Antibody replacements at the surface of a Thalassobacter glyoxalase

The target was a glyoxalase from Thalassobacter, possibly a single domain of the protein. Its site combined strands bearing hydrophobic and acidic side chains with neighbouring loops. The binder was an antibody Fv.

Target sequence: MTFIPGTILWTELMTSDPHAAAAYYNRTAGWTVEEVDMGTGPYHVARIGDTMVAGIMGMPEGMEDVEPYWLSYIGVQDVDATAAEAEAAGATIIQPPFEVQGVGRMTILKDPFGAQIAYMTPSG

Starting Fv: VH: EVQLVESGGGLVQPGGSLRLSCAASEFNILDYFMSWVRQAPGKGLEWVSVIINFRGTNYADSVKGRFTISRDSSKNTLYLQMNSLRAEDTAVYYCARAKGVGFLLYWGQGTLVTVSS VL: DIQMTQPPSPLFASVGDRVTITCRASQSVSDNLAWYQQKPGKAPKLLIYKASNLESGVPSRFSGSGSETEFTLTISSLQPDDFATYYCQQGKKATYTFGQGTKVEIK

Computed backbone of the complex, before any changes:
Amino acid sequence: MTFIPGTILWTELMTSDPHAAAAYYNRTAGWTVEEVDMGTGPYHVARIGDTMVAGIMGMPEGMEDVEPYWLSYIGVQDVDATAAEAEAAGATIIQPPFEVQGVGRMTILKDPFGAQIAYMTPSG
Amino acid sequence: EVQLVESGGGLVQPGGSLRLSCAASEFNILDYFMSWVRQAPGKGLEWVSVIINFRGTNYADSVKGRFTISRDSSKNTLYLQMNSLRAEDTAVYYCARAKGVGFLLYWGQGTLVTVSS
Amino acid sequence: DIQMTQPPSPLFASVGDRVTITCRASQSVSDNLAWYQQKPGKAPKLLIYKASNLESGVPSRFSGSGSETEFTLTISSLQPDDFATYYCQQGKKATYTFGQGTKVEIK
Repeated sequence: MTFIPGTILWTELMTSDPHAAAAYYNRTAGWTVEEVDMGTGPYHVARIGDTMVAGIMGMPEGMEDVEPYWLSYIGVQDVDATAAEAEAAGATIIQPPFEVQGVGRMTILKDPFGAQIAYMTPSG
Repeated sequence: EVQLVESGGGLVQPGGSLRLSCAASEFNILDYFMSWVRQAPGKGLEWVSVIINFRGTNYADSVKGRFTISRDSSKNTLYLQMNSLRAEDTAVYYCARAKGVGFLLYWGQGTLVTVSS
Repeated sequence: DIQMTQPPSPLFASVGDRVTITCRASQSVSDNLAWYQQKPGKAPKLLIYKASNLESGVPSRFSGSGSETEFTLTISSLQPDDFATYYCQQGKKATYTFGQGTKVEIK
């Protein structure tokens, strides 16, 4: 896998109104946003030219009352090892490492400072 | 110029396996939606699978559980692992790069897979 | 999956004819529809994306219209190079289903 470990590989917005958010970021950031359904409902892919820059999606099921938020994914070589090191360093595991077919293996946690972040080991 | 070159097609018996490769040049496959599309001899186009960097994969119902799309970014190469092959999988298999999320702008030349006893 | 239905092949036409090919989706795809041209032994070529946008390098005699479930590809004045098979394809769901194709043949 050719990525630079430690870099942010993807970021996505969870929001109650993905269509309105797409229009907002088109106006403010120049994003061209296209909708696709990957089998779990609509997902919005933002681009500048041919470069994919971010995702936008609706609030996950069961999280309709949660404030909209961004989630970034830091690429790492071994997400299981990273999750263990992060927990030892004071992070709270929200979602232990899990596989997403065709994407990679990822974990979601709250860092010791209260911010939510994901780590992933991309597949391939 | 953008190029996609498929390889790995051939004759295989029913129940067998085959791995197709698609070597990409002039772009990084991690940055685009990449698909496999097949066409049985004398028939129409059938989308097979898509992979989106860091977003997931999807498959046509006719191949779910038997085919796996993957990539090796160090070789800038897309793969289709085909298991439990059936006669109806006989087709020319095209690799394609999307314009945006799903409209296929760049296509390879195709590689023929024949499933026959 | 979203089924895409095109008219039966072949569609017979003469050079100079206005040719229309329809495509119906089994459910709304908004404007997420593409048209492709394919000639024997060749990979398909993208003509129209997002229902009505002409891809770069495609002659202006090609146009697309429609939305939701009903779409039309129009060739305003058929040229000899336009005898080919045409496919519609939906891009709303990442199952990207194609229509069965419509072959335009010389009358």

All structures and binding outcomes here are predictions, with no affinity measurement behind them. Numbering runs sequentially along each chain; antibody residues are marked VH or VL, and unmarked residues are the target's.

At the start, VH Phe33 and VH Val101 lay against Val36 and Val45, while VH Phe54 covered Leu9, Met120 and Pro122. VH Arg55 formed a salt bridge with Glu12, and CDR-L3 made backbone hydrogen bonds with Asp37.

Step 1. VH V101E was expected to reduce affinity sharply, and the starting design remained the running best. In CDR-H3, the valine had rested on Glu34, Val36 and Val45 and hydrogen-bonded to Glu34 through its backbone. The variant could not be placed reliably, perhaps because an uncompensated negative charge sat poorly beside an acidic strand.

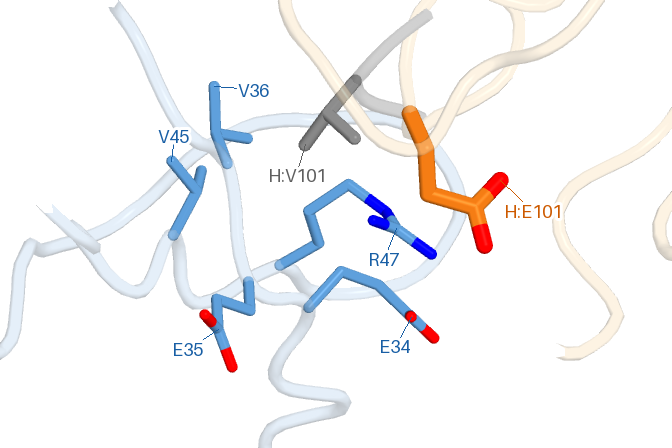
VH V101E near Glu34, Glu35, Val36, Val45 and Arg47, with the old side chain gray, the new one orange and target residues blue. Only one of the repeated predictions is pictured each time, with dashes for its possible hydrogen bonds; a bond that most other predictions lack is treated as absent in the text.

Step 2. VH Y32M + VH Y59F performed about as well as the running best in silico and was not kept. Methionine took over the tyrosine's CDR-H1 contact with Asp50, and either ring at VH 59, in CDR-H2, only grazed Gln101. A new hydrogen bond from VH Thr57 to Gln101 brought no evident benefit.

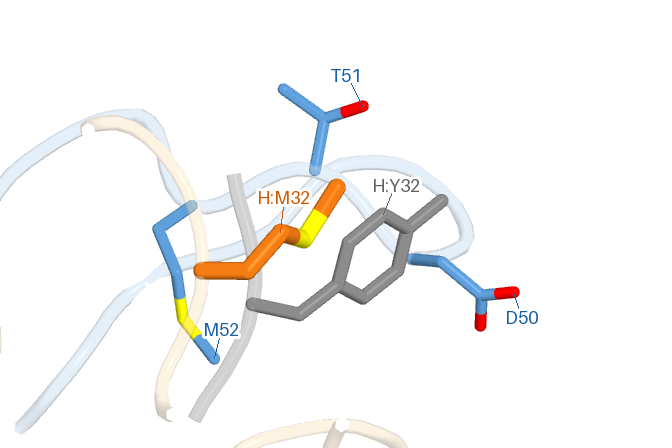
VH Y32M beside Asp50, Thr51 and Met52.

Step 3. VH F33Y + VH I51A made binding far less likely, by the model, and was discarded. VH Phe33 had covered Val36, Val45 and Met52, while VH Ile51 just reached Gly102. No dependable pose emerged. A hydroxyl may suit that hydrophobic patch poorly, or alanine may have left CDR-H2 less well supported.

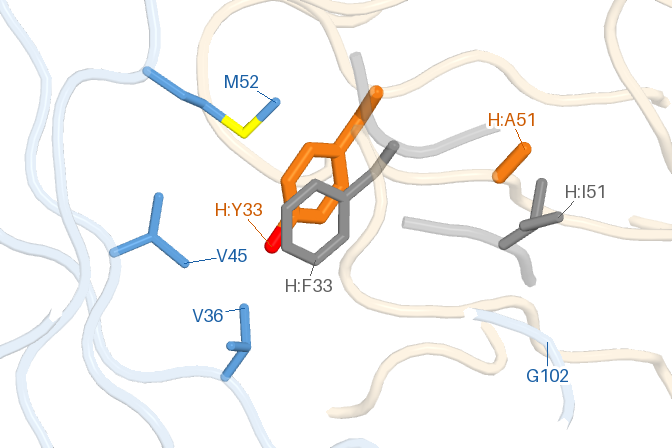
VH F33Y + VH I51A with Val36, Val45, Met52 and Gly102.

Step 4. VL K92D + VL A94N underperformed in silico and was dropped. Both original CDR-L3 residues had made backbone hydrogen bonds with Asp37, and the alanine also touched Met38. The variant's pose was uncertain, so repulsion between the new aspartate and Asp37 is only a possible explanation.

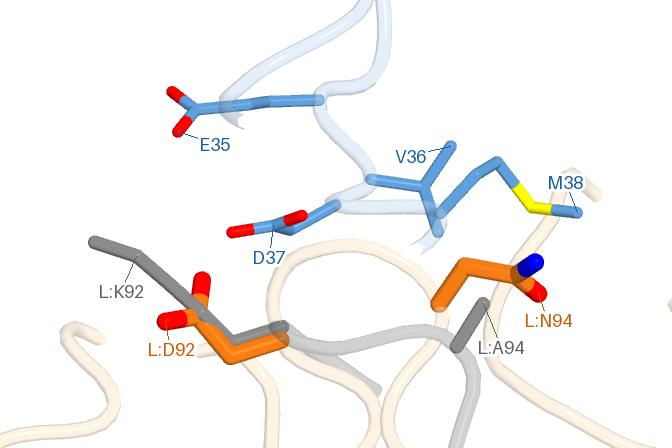
VL K92D + VL A94N, overlaid on the earlier design's pose, near Glu35, Val36, Asp37 and Met38.

Step 5. VH R55I was expected to enhance affinity greatly and became the running best. The CDR-H2 arginine had lain against Trp10 and Tyr43 and paired with Glu12. Isoleucine gave up the salt bridge and settled on Tyr43 and Val45, suggesting that this largely nonpolar surface valued hydrophobic packing over charge. Elsewhere, VH Tyr32 and VH Thr57 gained hydrogen bonds to Asp50 and Gln101, respectively.

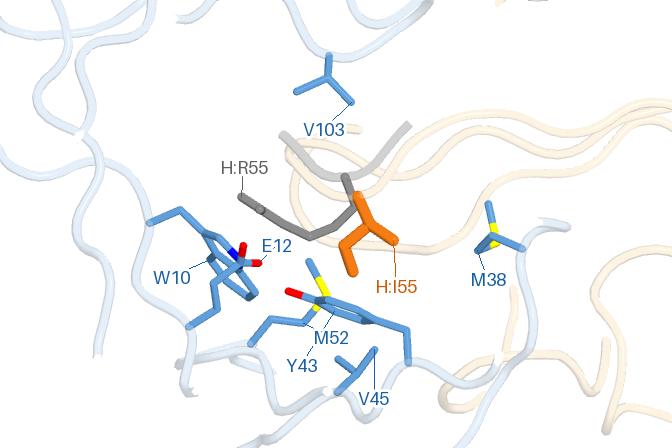
VH R55I among Trp10, Glu12, Met38, Tyr43, Val45, Met52 and Val103.

Step 6. VH F33K + VH G56Y gave what was expected to be a much weaker binder, and was set aside. Lysine brought a charge where the ring had covered Val36 and Val45, and tyrosine added bulk where glycine had skimmed Met38, Gln101 and Val103. Either could explain why the model found no convincing pose.

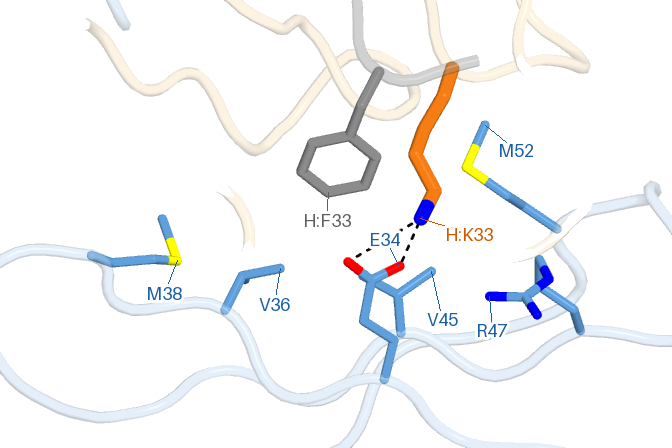
VH F33K with Glu34, Val36, Met38, Val45, Arg47 and Met52.

Step 7. VH Y32N + VH V50I outperformed the running best in silico and took its place. Asparagine lost the tyrosine's packing and hydrogen bond with Asp50 and only brushed Met52. In CDR-H2, the larger isoleucine pressed against Met38, which valine had scarcely reached. VH Ile52 also gained contact with Val36 and Met38. Fuller hydrophobic packing may have helped, though neither replacement was tested alone.

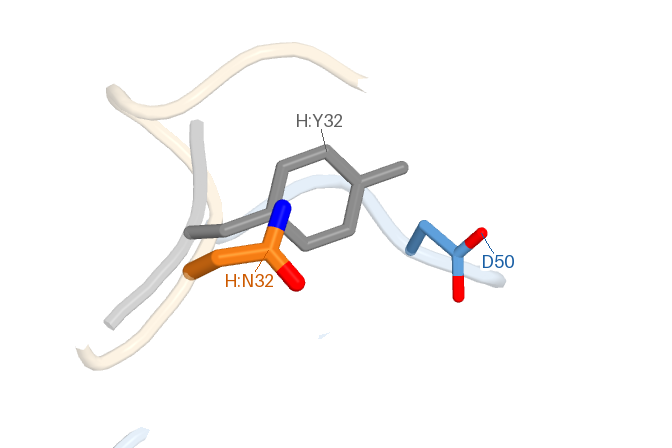
VH Y32N beside Asp50.

Step 8. VH V101E + VL N32K was expected to be a stronger binder and was carried forward. The glutamate lost the valine's contact with Val36 but stayed against Glu34 and Glu35, hydrogen-bonding to the backbone of Glu35. In CDR-L1, where asparagine had made no lasting contact, lysine formed a salt bridge with Glu35. Its positive charge may have made the glutamate acceptable, although the background had also changed since step 1.

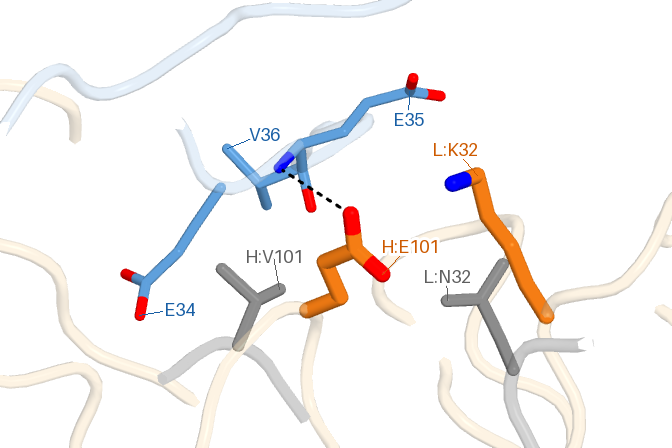
VH V101E + VL N32K along Glu34, Glu35 and Val36.

Step 9. VH I55R + VL K32N, a double reversion, underperformed badly in silico and was not retained. VH Ile55 had by now been covering Trp10, Tyr43 and Val45, whereas arginine reached only Tyr43. The salt bridge to Glu35 disappeared, as did the hydrogen bond from VH Glu101, so both the hydrophobic and acidic patches lost contacts.

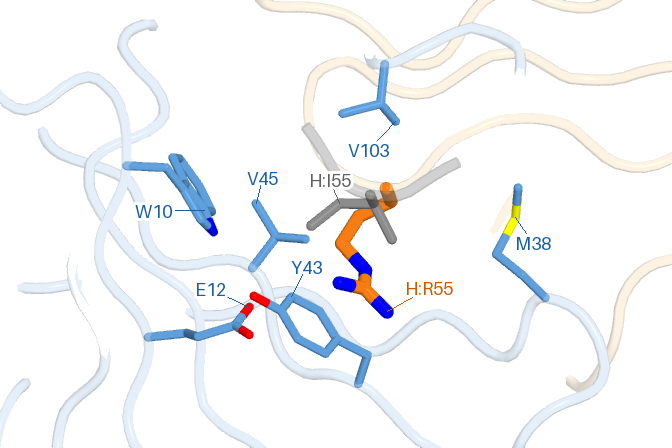
VH I55R with Trp10, Glu12, Met38, Tyr43, Val45 and Val103.

Step 10. With VH E101I + VL K32N, the Fv was less likely to bind, by the model, and the running best stood. Isoleucine still touched Glu34, but neither new residue held Glu35. Added CDR-H2 contacts with Met38 and Met52 apparently did not make up for the missing polar interactions.

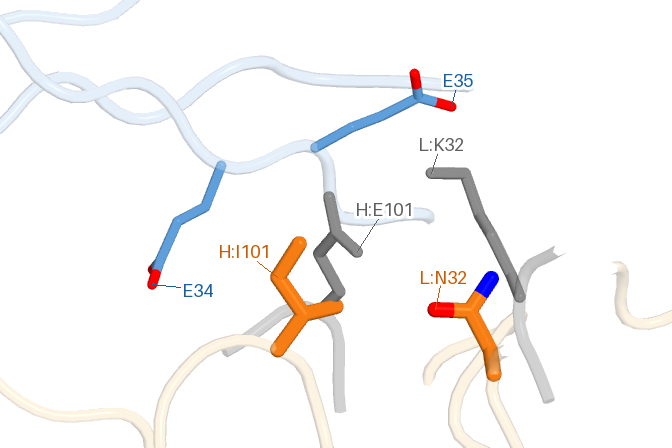
VH E101I + VL K32N facing Glu34 and Glu35.

Step 11. VH I55R + VH E101V was expected to lower affinity severely and was rejected. It removed the isoleucine on Trp10, Tyr43 and Val45 and the glutamate bonded to the Glu35 backbone, leaving no trustworthy pose. Keeping VL Lys32 was therefore not enough to offset these reversions.

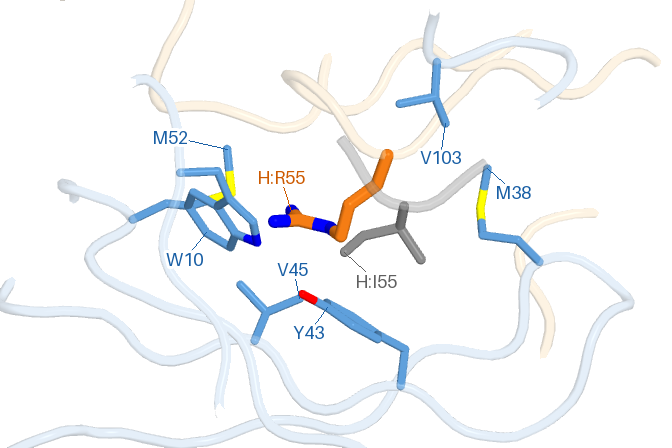
VH I55R near Trp10, Met38, Tyr43, Val45, Met52 and Val103.

Step 12. VH F54W left predicted affinity essentially unchanged and was not adopted. Tryptophan kept the CDR-H2 phenylalanine's contacts with Met1, Leu9, Trp10 and Met120 and extended to Pro122. The patch seemed to have room for a larger ring without rewarding it.

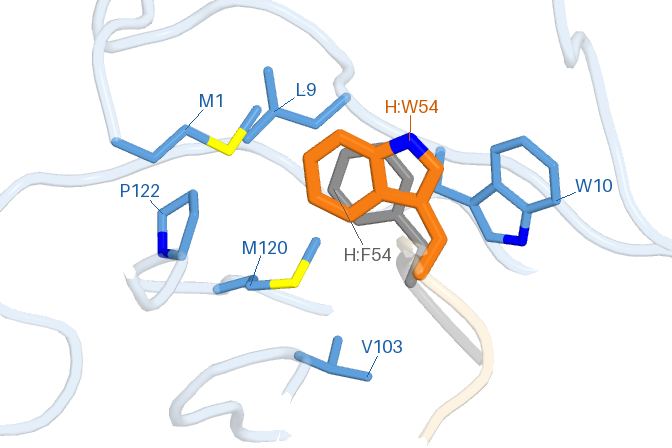
VH F54W against Met1, Leu9, Trp10, Val103, Met120 and Pro122.

Step 13. VH L30I + VH I55S was expected to be a far weaker binder and went no further. In CDR-H1, isoleucine lost the leucine's contact with Met1. The small, polar serine abandoned Trp10, Tyr43 and Val45 and barely reached Val103. These hydrophobic losses probably contributed, along with lost hydrogen bonds to Met52 and Gln101.

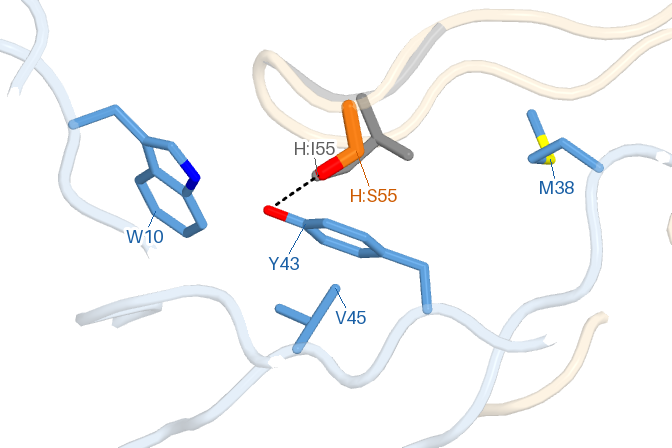
VH I55S with Trp10, Met38, Tyr43 and Val45.

Step 14. VH N53Q + VH T57I, both in CDR-H2, underperformed in silico and was left behind. Glutamine, like asparagine, only grazed Met1 and Met52. Isoleucine rested on Gly102 but lacked the threonine hydroxyl for bonding to Gln101, and VH Tyr59 lost its hydrogen bond there too. That loop may prefer polar partners.

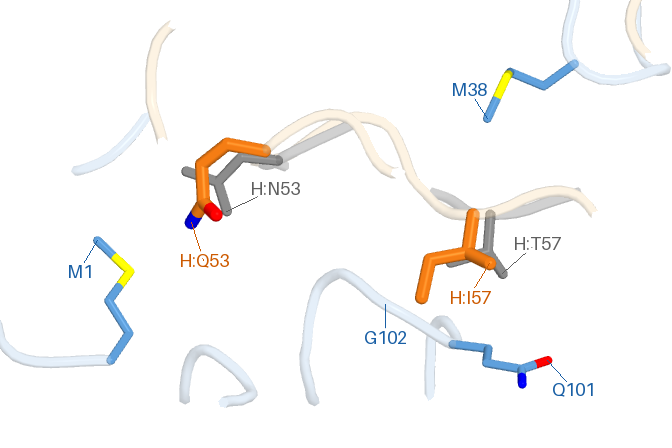
VH N53Q + VH T57I near Met1, Met38, Gln101 and Gly102.

Step 15. VH N58V was expected to reduce affinity, so asparagine stayed. Both side chains lay against Met38, and the local contacts did not explain the result. Farther away, VH Glu101 and VL Lys32 lost contacts with Glu34 and Glu35, hinting at a shifted pose.

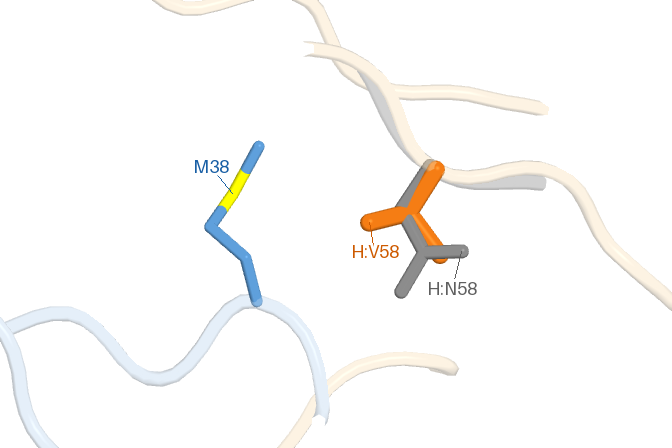
VH N58V beside Met38.

Step 16. By the model, VH F33V was much less likely to bind, and it was not taken forward. Valine lost the ring's contacts with Val36 and Val45 and only skimmed Arg47, while hydrogen bonds to Met52 and Ser123 vanished elsewhere. This lone replacement suggested that the position needed reach as well as hydrophobicity.

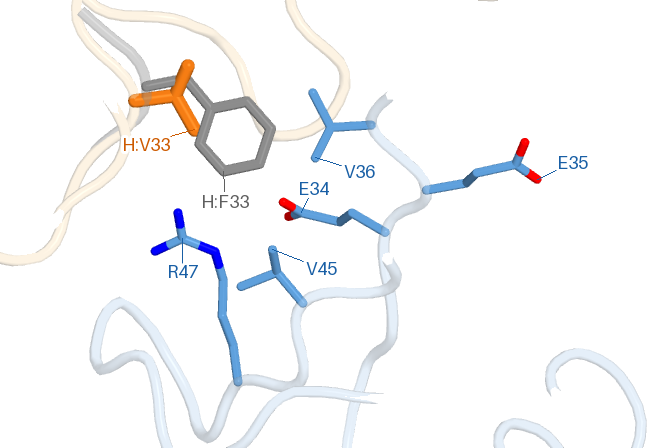
VH F33V with Glu34, Glu35, Val36, Val45 and Arg47.

Step 17. VH I51D + VL Y96V fell far below the running best in silico and was discarded. Aspartate lost the isoleucine's contact with Gly102, and valine lost the CDR-L3 tyrosine's light touch on Val36. VH Thr57 and VH Tyr59 also released their hydrogen bonds to Gln101, possibly because the new charge unsettled CDR-H2.

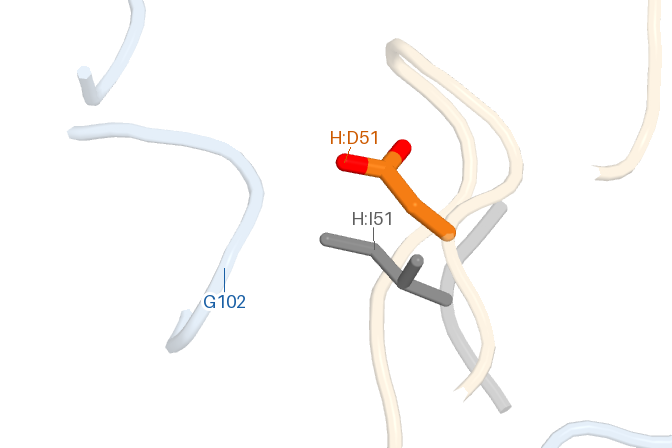
VH I51D beside Gly102.

The overall best design came from step 8 and carried VH Y32N + VH V50I + VH R55I + VH V101E + VL N32K. It was expected to be a much stronger binder than the start, and its interface was modelled with confidence.

Final Fv: VH: EVQLVESGGGLVQPGGSLRLSCAASEFNILDNFMSWVRQAPGKGLEWVSIIINFIGTNYADSVKGRFTISRDSSKNTLYLQMNSLRAEDTAVYYCARAKGEGFLLYWGQGTLVTVSS VL: DIQMTQPPSPLFASVGDRVTITCRASQSVSDKLAWYQQKPGKAPKLLIYKASNLESGVPSRFSGSGSETEFTLTISSLQPDDFATYYCQQGKKATYTFGQGTKVEIK

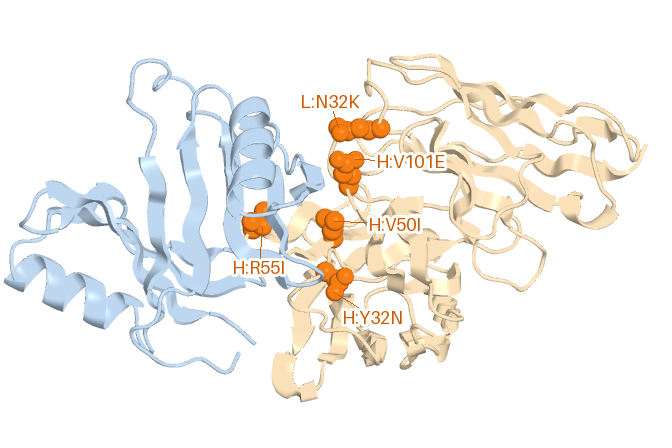
The final complex, with the target pale blue, the Fv pale orange and side chains that differ from the start as orange spheres.

The predictions favored a hydrophobic centre: phenylalanine at VH 33 over Val36 and Val45, isoleucine at VH 55 on Trp10, Tyr43 and Val45, and either phenylalanine or tryptophan at VH 54 by Leu9 and Met120. VH Ile50, gained together with VH Asn32, added packing on Met38. Around this centre they favored polar partners, with VL Lys32 and VH Glu101 together at Glu35, VH Thr57 and VH Tyr59 at Gln101, and the CDR-L3 backbone at Asp37.

The clearest things to avoid, by the model, were arginine at VH 55, valine at VH 33 or VH 58, and glutamate at VH 101 without a nearby positive charge. Serine at VH 55, polar side chains at VH 33, replacements of VH Ile51 and aspartate at VL 92 also fared poorly, but only as parts of pairs, so those warnings are less certain.